# Fitting a Two-Helix Interface to a Bacterial Thioredoxin

A tryptophan sits in a loop just ahead of the paired cysteines in this target, a thiol-disulfide isomerase/thioredoxin from Oxalobacteraceae. Nearby lie a phenylalanine and a run of acidic residues.

Target sequence: MPVLIIDNENRPQLAQILAEDGWVVACLCAAWCGSCREYQTSFTALAHRHPDTRFVWIDIEDQADLMDDLDVDNFPTLLIQRGQIVTFLGPVELDLRLAERIFLAQHTKNPAELAADAFSTAERRKWQSNGNLVLRLQNSASKMSAE

Starting minibinder, 76 residues: SRPLEGLSGAELARELERRRRRRERESRHFRIRLARRLLRIHAGEPGSRMTREMRAALAQALVDDEADEARRRAAQ

Structure prediction before any mutation:
Amino acid sequence: MPVLIIDNENRPQLAQILAEDGWVVACLCAAWCGSCREYQTSFTALAHRHPDTRFVWIDIEDQADLMDDLDVDNFPTLLIQRGQIVTFLGPVELDLRLAERIFLAQHTKNPAELAADAFSTAERRKWQSNGNLVLRLQNSASKMSAE
Amino acid sequence: SRPLEGLSGAELARELERRRRRRERESRHFRIRLARRLLRIHAGEPGSRMTREMRAALAQALVDDEADEARRRAAQ
């Protein structure tokens, strides 16, 4: 599958994948970040190797209303989510092998293992409330409806 | 915000441009906040590539903000 570059028109596609308990690997970046731009080719190659997973690119400044209060400490940052469970949230350097190992370590776990890990530490619990794309997509949709 | 339904060509063009400028302003203000935060976090690495890029992005965002304000003032 090609990398989905998130914009205001295709957020429903991302929401649908997660609603179906699908796997999403998101790369969080900003347009000014040269390291991000250089990483995009590697991220696309990784997406090609894992066609069962949706790889998405999120410019957090372009998508500020979706990502506004997420505490990102470095770029690029990888967010891996299956359905309702955030399985990884953290910076990745320009290391494609590390990013793939992180993904495979999550992707090989069954749902019970993923759920147990998601609540196993204070940091992982914070990922669920702060980094959860399902919640962020729902909140963004509610704001648009309420105008 | 008002639906686009019922807007004529000129009214539609003005409303679309207004919405575009608002989105750009919001994104730029987020960039300013983000860059300031990241520069504080990475203060121990002042010469790194990322720090230099963040400083350049912040400087440009501040210039753009001043230009946008000047345009808004001139349009009034």
């Amino acid at each position: 599958m090609p990398v989905l570059i998130i914009d205001n028109e295709n957020r429903p596609q991302l929401a649908q994948i997660l609603a179906e308990d699908g796997w999403v690997v998101a790369c969080l970046c900003a347009a000014w970040c040269g390291s991000c731009r250089e990483y995009q080719t590697s991220f696309t190659a990784l997406a090609h190797r894992h066609p069962d997973t949706r790889f998405v690119w999120i410019d957090i400044e372009d998508q500020a209303d979706l990502m506004d209060d997420l505490d990102v400490d470095n770029f690029p940052t990888l967010l891996i989510q299956r359905g309702q469970i955030v399985t990884f949230l953290g910076p990745v350097e320009l290391d494609l092998r590390l990013a793939e190992r992180i993904f495979l370590a999550q992707h090989t776990k069954n749902p019970a293992e993923l759920a147990a890990d998601a609540f196993s530490t204070a940091e992982r619990r914070k990922w669920q409330s702060n980094g959860n794309l399902v919640l962020r997509l729902q909140n963004s949709a509610s704001k648009m409806s309420a105008e | 915000s008002r639906p686009l339904e019922g807007l004529s060509g000129a009214e539609l063009a003005r409303e679309l441009e207004r919405r575009r400028r608002r989105r750009e302003r919001e994104s730029r203000h987020f960039r300013i906040r983000l860059a300031r935060r990241l520069l504080r976090i990475h203060a121990g690495e002042p010469g790194s590539r990322m720090t230099r890029e963040m400083r350049a992005a912040l400087a440009q965002a501040l210039v753009d903000d001043e230009a946008d304000e000047a345009r808004r003032r001139a349009a009034q």

The binder's first helix initially lay along the target's I60 to F75 stretch, while its second met the target's W32, C33 and G34. All structures here were computed, and changes in binding reflect how a structure prediction model rated each interface, with nothing measured.

## 1. S1N + F30Y + E53W

Near the binder's tip, S1 touched target E147. In its first helix, F30 lay against target I60, E61, A64 and D68. In its second, E53 touched target W32 and C33 and hydrogen-bonded to the G34 backbone.

This variant was a much poorer predicted binder and could not be placed reliably. With three contacts altered, no single mutation could be blamed.

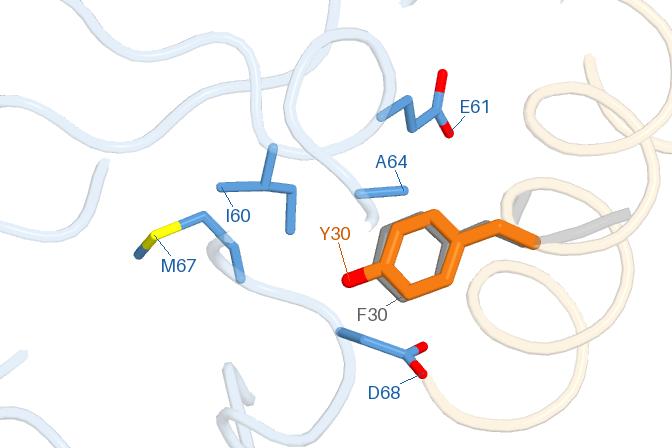
F30Y overlaid on the earlier pose near target I60, E61, A64 and D68, with the old side chain gray, the new one orange and target residues blue. Throughout, dashed lines are the polar contacts of just the one model drawn; only those that persist from model to model count as bonds in the text.

## 2. S27Q + A35R

Both positions sit in the first helix, where S27 hydrogen-bonded to the target's E61 backbone and A35 had no consistent partner.

Weaker binding was expected. The pose was uncertain, leaving no contacts to explain why.

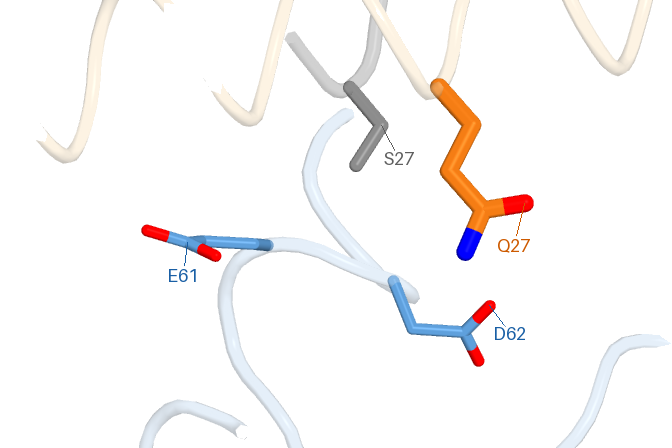
S27Q overlaid on the earlier pose beside target E61 and D62.

## 3. R31I + E53R

The first helix's R31 rested on target W32 and formed a salt bridge with E61, while binder E53 held the target's G34 backbone.

Predicted binding fell sharply, with no dependable pose. Isoleucine cannot form a salt bridge, and arginine reverses glutamate's charge, so either could have hurt.

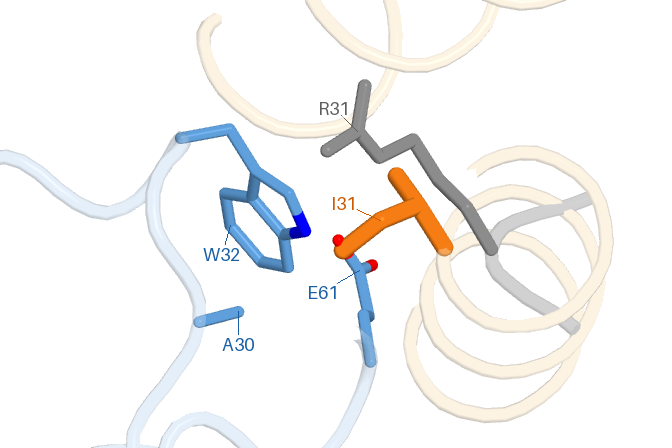
R31I overlaid on the earlier pose near target W32 and E61.

## 4. E26R + S27Q

Binder E26 made no lasting contact, and its neighbor S27 bonded to the target's E61 backbone.

The pair gave a better predicted binder and became the working design. Q27 now bonded to the target's D62 backbone. R26 had no regular partner, though a positive charge may suit this acidic surface. S27Q had also appeared in variant 2, so its companion evidently mattered.

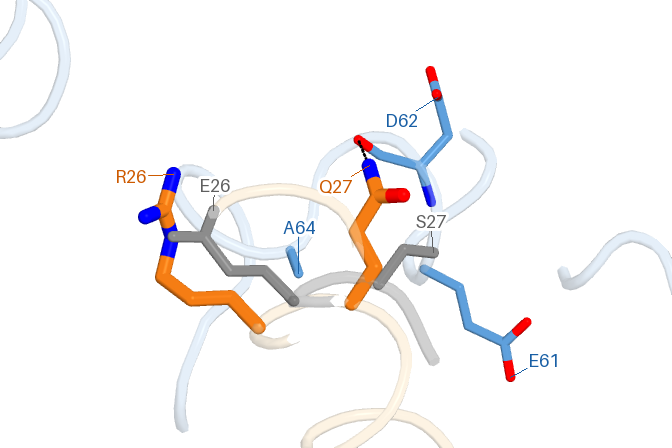
E26R and S27Q with target E61, D62 and A64.

## 5. P3M + L34V

P3, in the binder's opening loop, had no stable contact. L34, in the first helix, nestled against target I60 and F75.

The result was a poorer predicted binder. M3 found no partner and V34 kept both, but the shorter valine may have filled this hydrophobic patch less well.

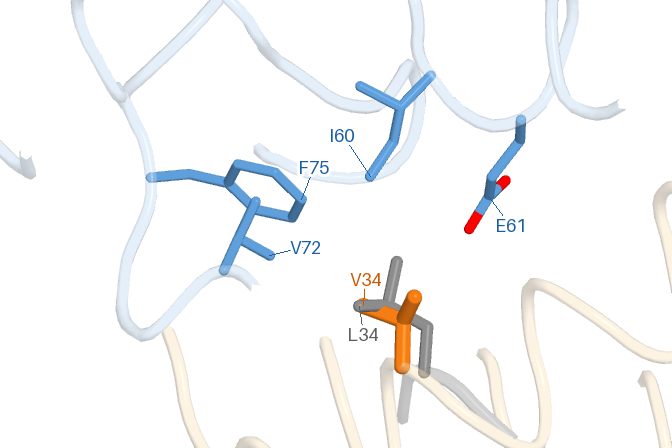
L34V among target I60, E61, V72 and F75.

## 6. S1V + L34W + E53Y

Binder S1 now bonded to the backbone of target A146 and E147. L34 met target I60 and F75, and E53 met W32 through G34.

This combination was expected to be a far weaker binder, and its placement was unclear. Valine lacks serine's hydroxyl, and either new aromatic ring might have crowded the interface.

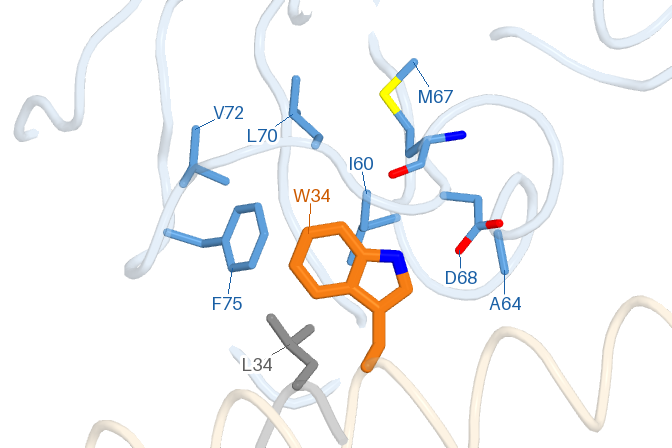
L34W near target I60, M67, V72 and F75.

## 7. R49Q + M50F + M54A

In the second helix, R49 touched target G34 and paired with E38, but also approached the target's positively charged R37. M50 contacted target W32 and F75, and M54 contacted W32.

Predicted binding strengthened, and all three joined the working design. F50 touched target W32, C33 and F75, A54 still met W32, and Q49 only grazed G34. Aromatic packing and relief from repulsion may together have outweighed the lost salt bridge.

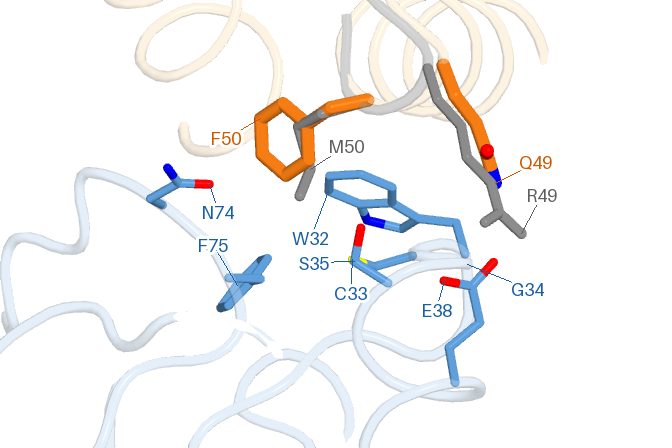
R49Q and M50F with target W32, C33, G34, E38 and F75.

## 8. Q27M + I41L + E53H

Binder Q27 bonded to target D62, the first helix's I41 leaned on target D73, and E53 bonded to target G34.

A much poorer predicted binder emerged, without a trustworthy pose. Methionine gives up the amide and histidine the carboxylate, so two hydrogen bonds may have suffered.

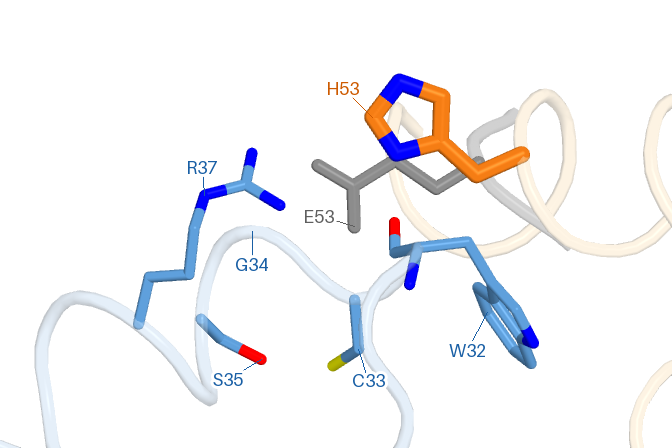
E53H beside target W32, C33 and G34.

## 9. Q27F + F30S

Binder Q27 reached the target's D62 backbone, and F30 covered its I60, E61, A64 and D68.

The variant was expected to bind far more weakly and had no clear position. Serine would leave much of that patch uncovered, and a ring at 27 presumably could not compensate.

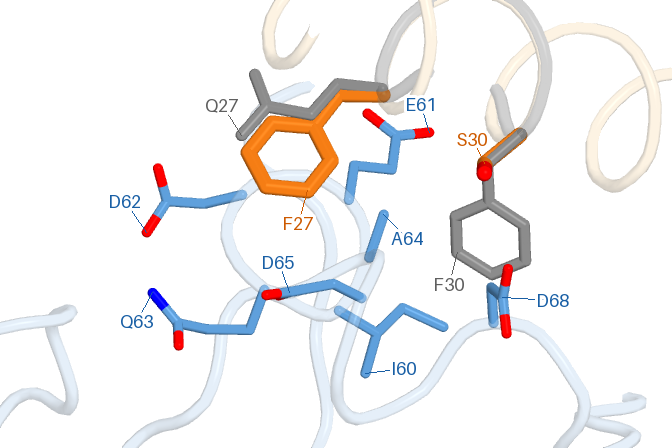
Q27F and F30S overlaid on the earlier pose near target I60, D62, A64 and D68.

## 10. L38I + A54D

From opposite binder helices, L38 and A54 both touched target W32, with L38 also reaching D73 and F75.

Predicted binding dropped steeply, and the pose became doubtful. Aspartate would press a charge against the target's tryptophan, while isoleucine's different branching might fit poorly.

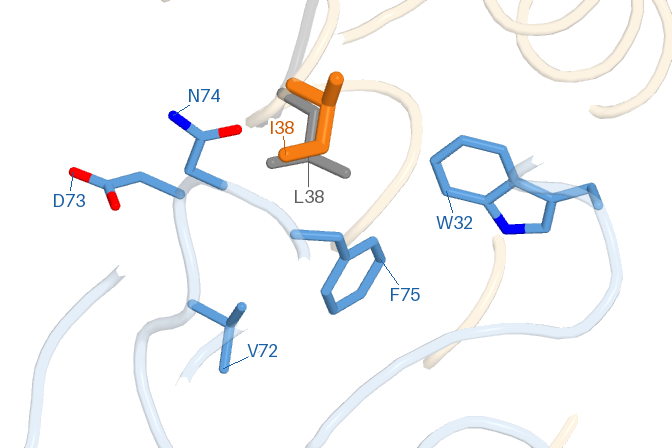
L38I near target W32, D73 and F75.

## 11. F50V + E53W

Binder F50 and E53 shared target W32 and C33, with F50 extending to F75 and E53 to G34.

This was a far poorer predicted binder, and it docked differently. V50 touched target R101, I102 and A105, while W53 touched L98 and R101. The mutations probably removed what had anchored the second helix.

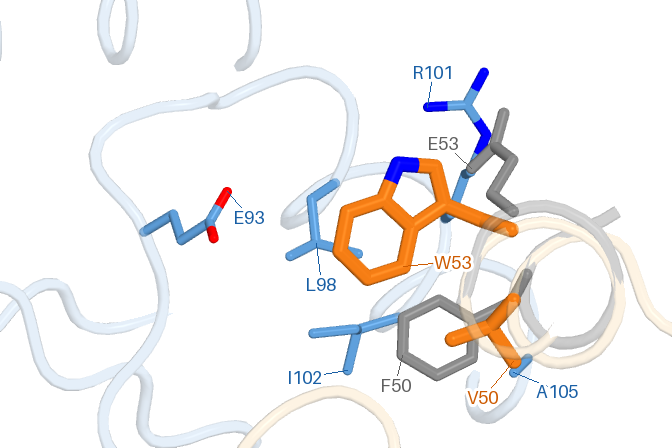
F50V and E53W with the earlier binder overlaid, near target L98, R101, I102 and A105.

## 12. E53M + A54L

These neighbors in the second helix both met target W32, and E53 also bonded to the G34 backbone.

Much weaker binding was expected, with no convincing pose. Methionine approximates glutamate's length but lacks its carboxylate, which may be what the target's backbone needs. Leucine's contribution could not be separated.

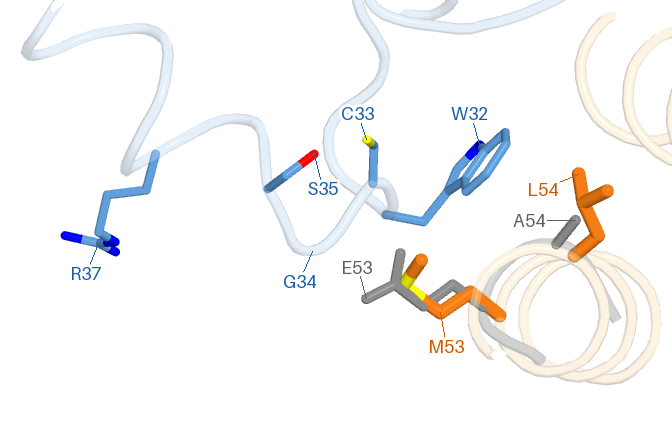
E53M and A54L beside target W32, C33 and G34.

## 13. F30V + H42K

Binder F30 spanned target I60, E61, A64 and D68. Farther along that helix, H42 bonded to the target's D73 backbone and touched N74.

The variant was a poorer predicted binder. V30 kept only target E61 and A64, and K42 merely brushed D73 and N74. Elsewhere, binder R31 regained target W32, but Q27 stopped packing against D62 and E53 against C33. Reduced coverage and the missing hydrogen bond likely both cost something.

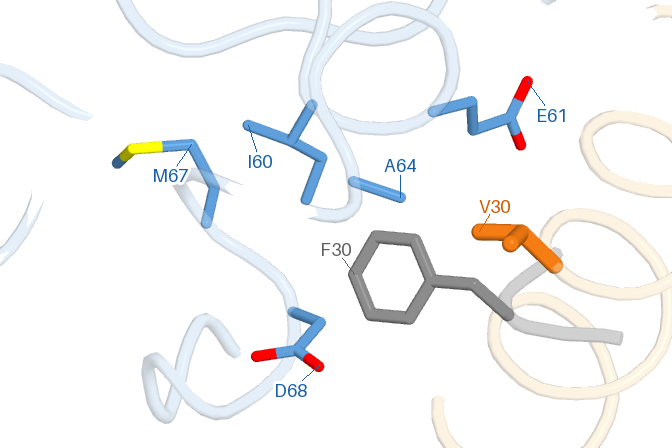
F30V with target I60, E61, A64 and D68.

## 14. R37K + A57L

In the first helix, binder R37 formed salt bridges with target D71 and D73 and bonded to the V72 backbone. In the second, A57 touched target W32.

Expected binding was far weaker, and the placement unreliable. Lysine keeps the charge but may not reach three partners as arginine's broad tip can. Leucine might also have crowded the tryptophan.

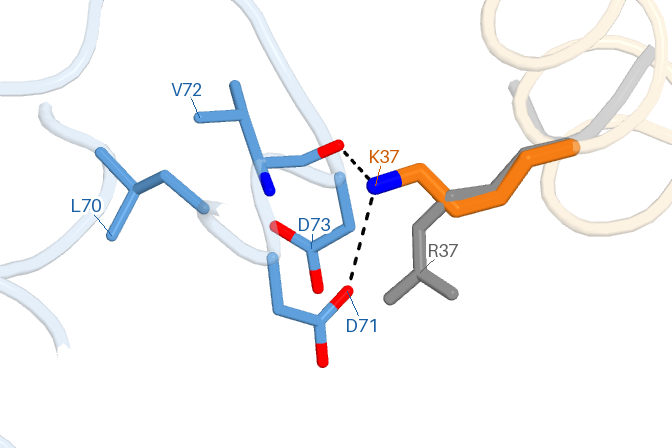
R37K beside target D71, V72 and D73.

## 15. S1R + F30R

Binder S1 held the backbone of target A146 and E147, while F30 occupied the patch around target I60 and A64.

The two arginines made a much poorer predicted binder with an unresolved pose. Despite the nearby acids, position 30 appears to need a nonpolar ring more than a complementary charge.

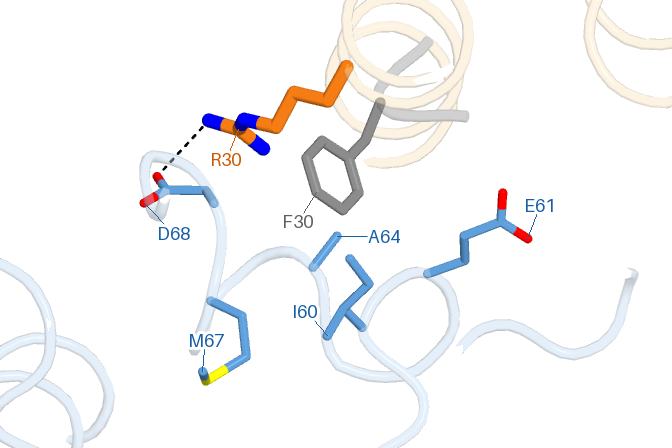
F30R near target I60, E61, A64 and D68.

## 16. R31K + A35R

Binder R31 formed a salt bridge with target E61, and A35, one turn along, had no regular contact.

This variant was expected to be a stronger binder and became the working design. K31 still touched target E61, while R35 took over the salt bridge and lay against W32. Binder R19 gained contact with target E147, and Q27 bonded to the E61 backbone, losing its packing against D62.

A35R had fared worse in variant 2, with R31 still present. Lysine may have made room for it, although other positions had changed too.

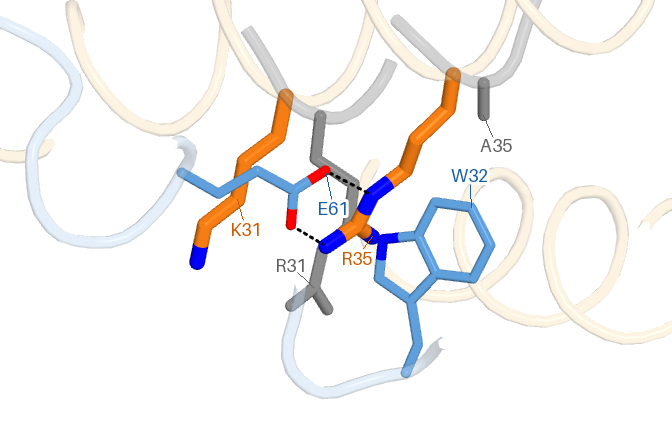
R31K and A35R with target W32 and E61.

## 17. F50W + A57D

Binder F50 rested against target W32, C33 and F75, and A57 against W32.

Predicted binding was much weaker, and no pose could be trusted. The larger ring may not have fitted, or aspartate may have been unwelcome beside the target's tryptophan.

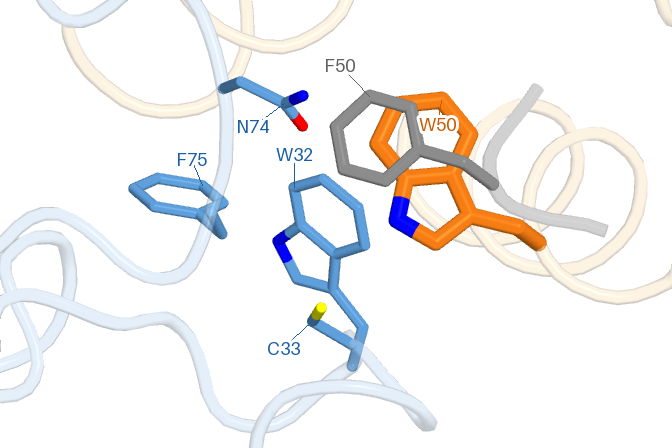
F50W near target W32, C33 and F75.

## What this target wants

Variant 16 was the best design, a far better predicted binder than the start, with a confidently modelled interface. It carried E26R + S27Q + R31K + A35R + R49Q + M50F + M54A.

Final sequence: SRPLEGLSGAELARELERRRRRRERRQRHFKIRLRRRLLRIHAGEPGSQFTREARAALAQALVDDEADEARRRAAQ

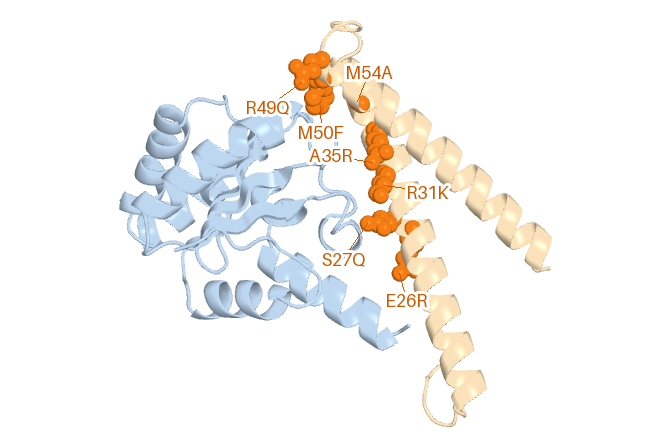
The final complex, with the target pale blue, the binder pale orange and side chains differing from the start shown as orange spheres.

The predictions favor a close nonpolar fit around target W32 and F75, supplied by binder L34, L38, F50, A54 and A57, with F30 covering target I60 and A64. They also favor keeping binder E53 at the target's G34 backbone, since every variant replacing it was a much poorer predicted binder.

Around that core, the favored design met acids with arginines: binder R33 at target D68, R35 at E61, R37 at D71 and D73, and R22 and R26 at E147. Binder S1, R19, Q27 and H42 added hydrogen bonds to the target's backbone.

The predictions argue against aspartate or leucine at binder positions 54 and 57, resizing the side chains at 30 and 34, replacing F50 with valine or tryptophan, and treating lysine as equivalent to arginine at 37. Because mutations always came in groups, each preference remains an inference.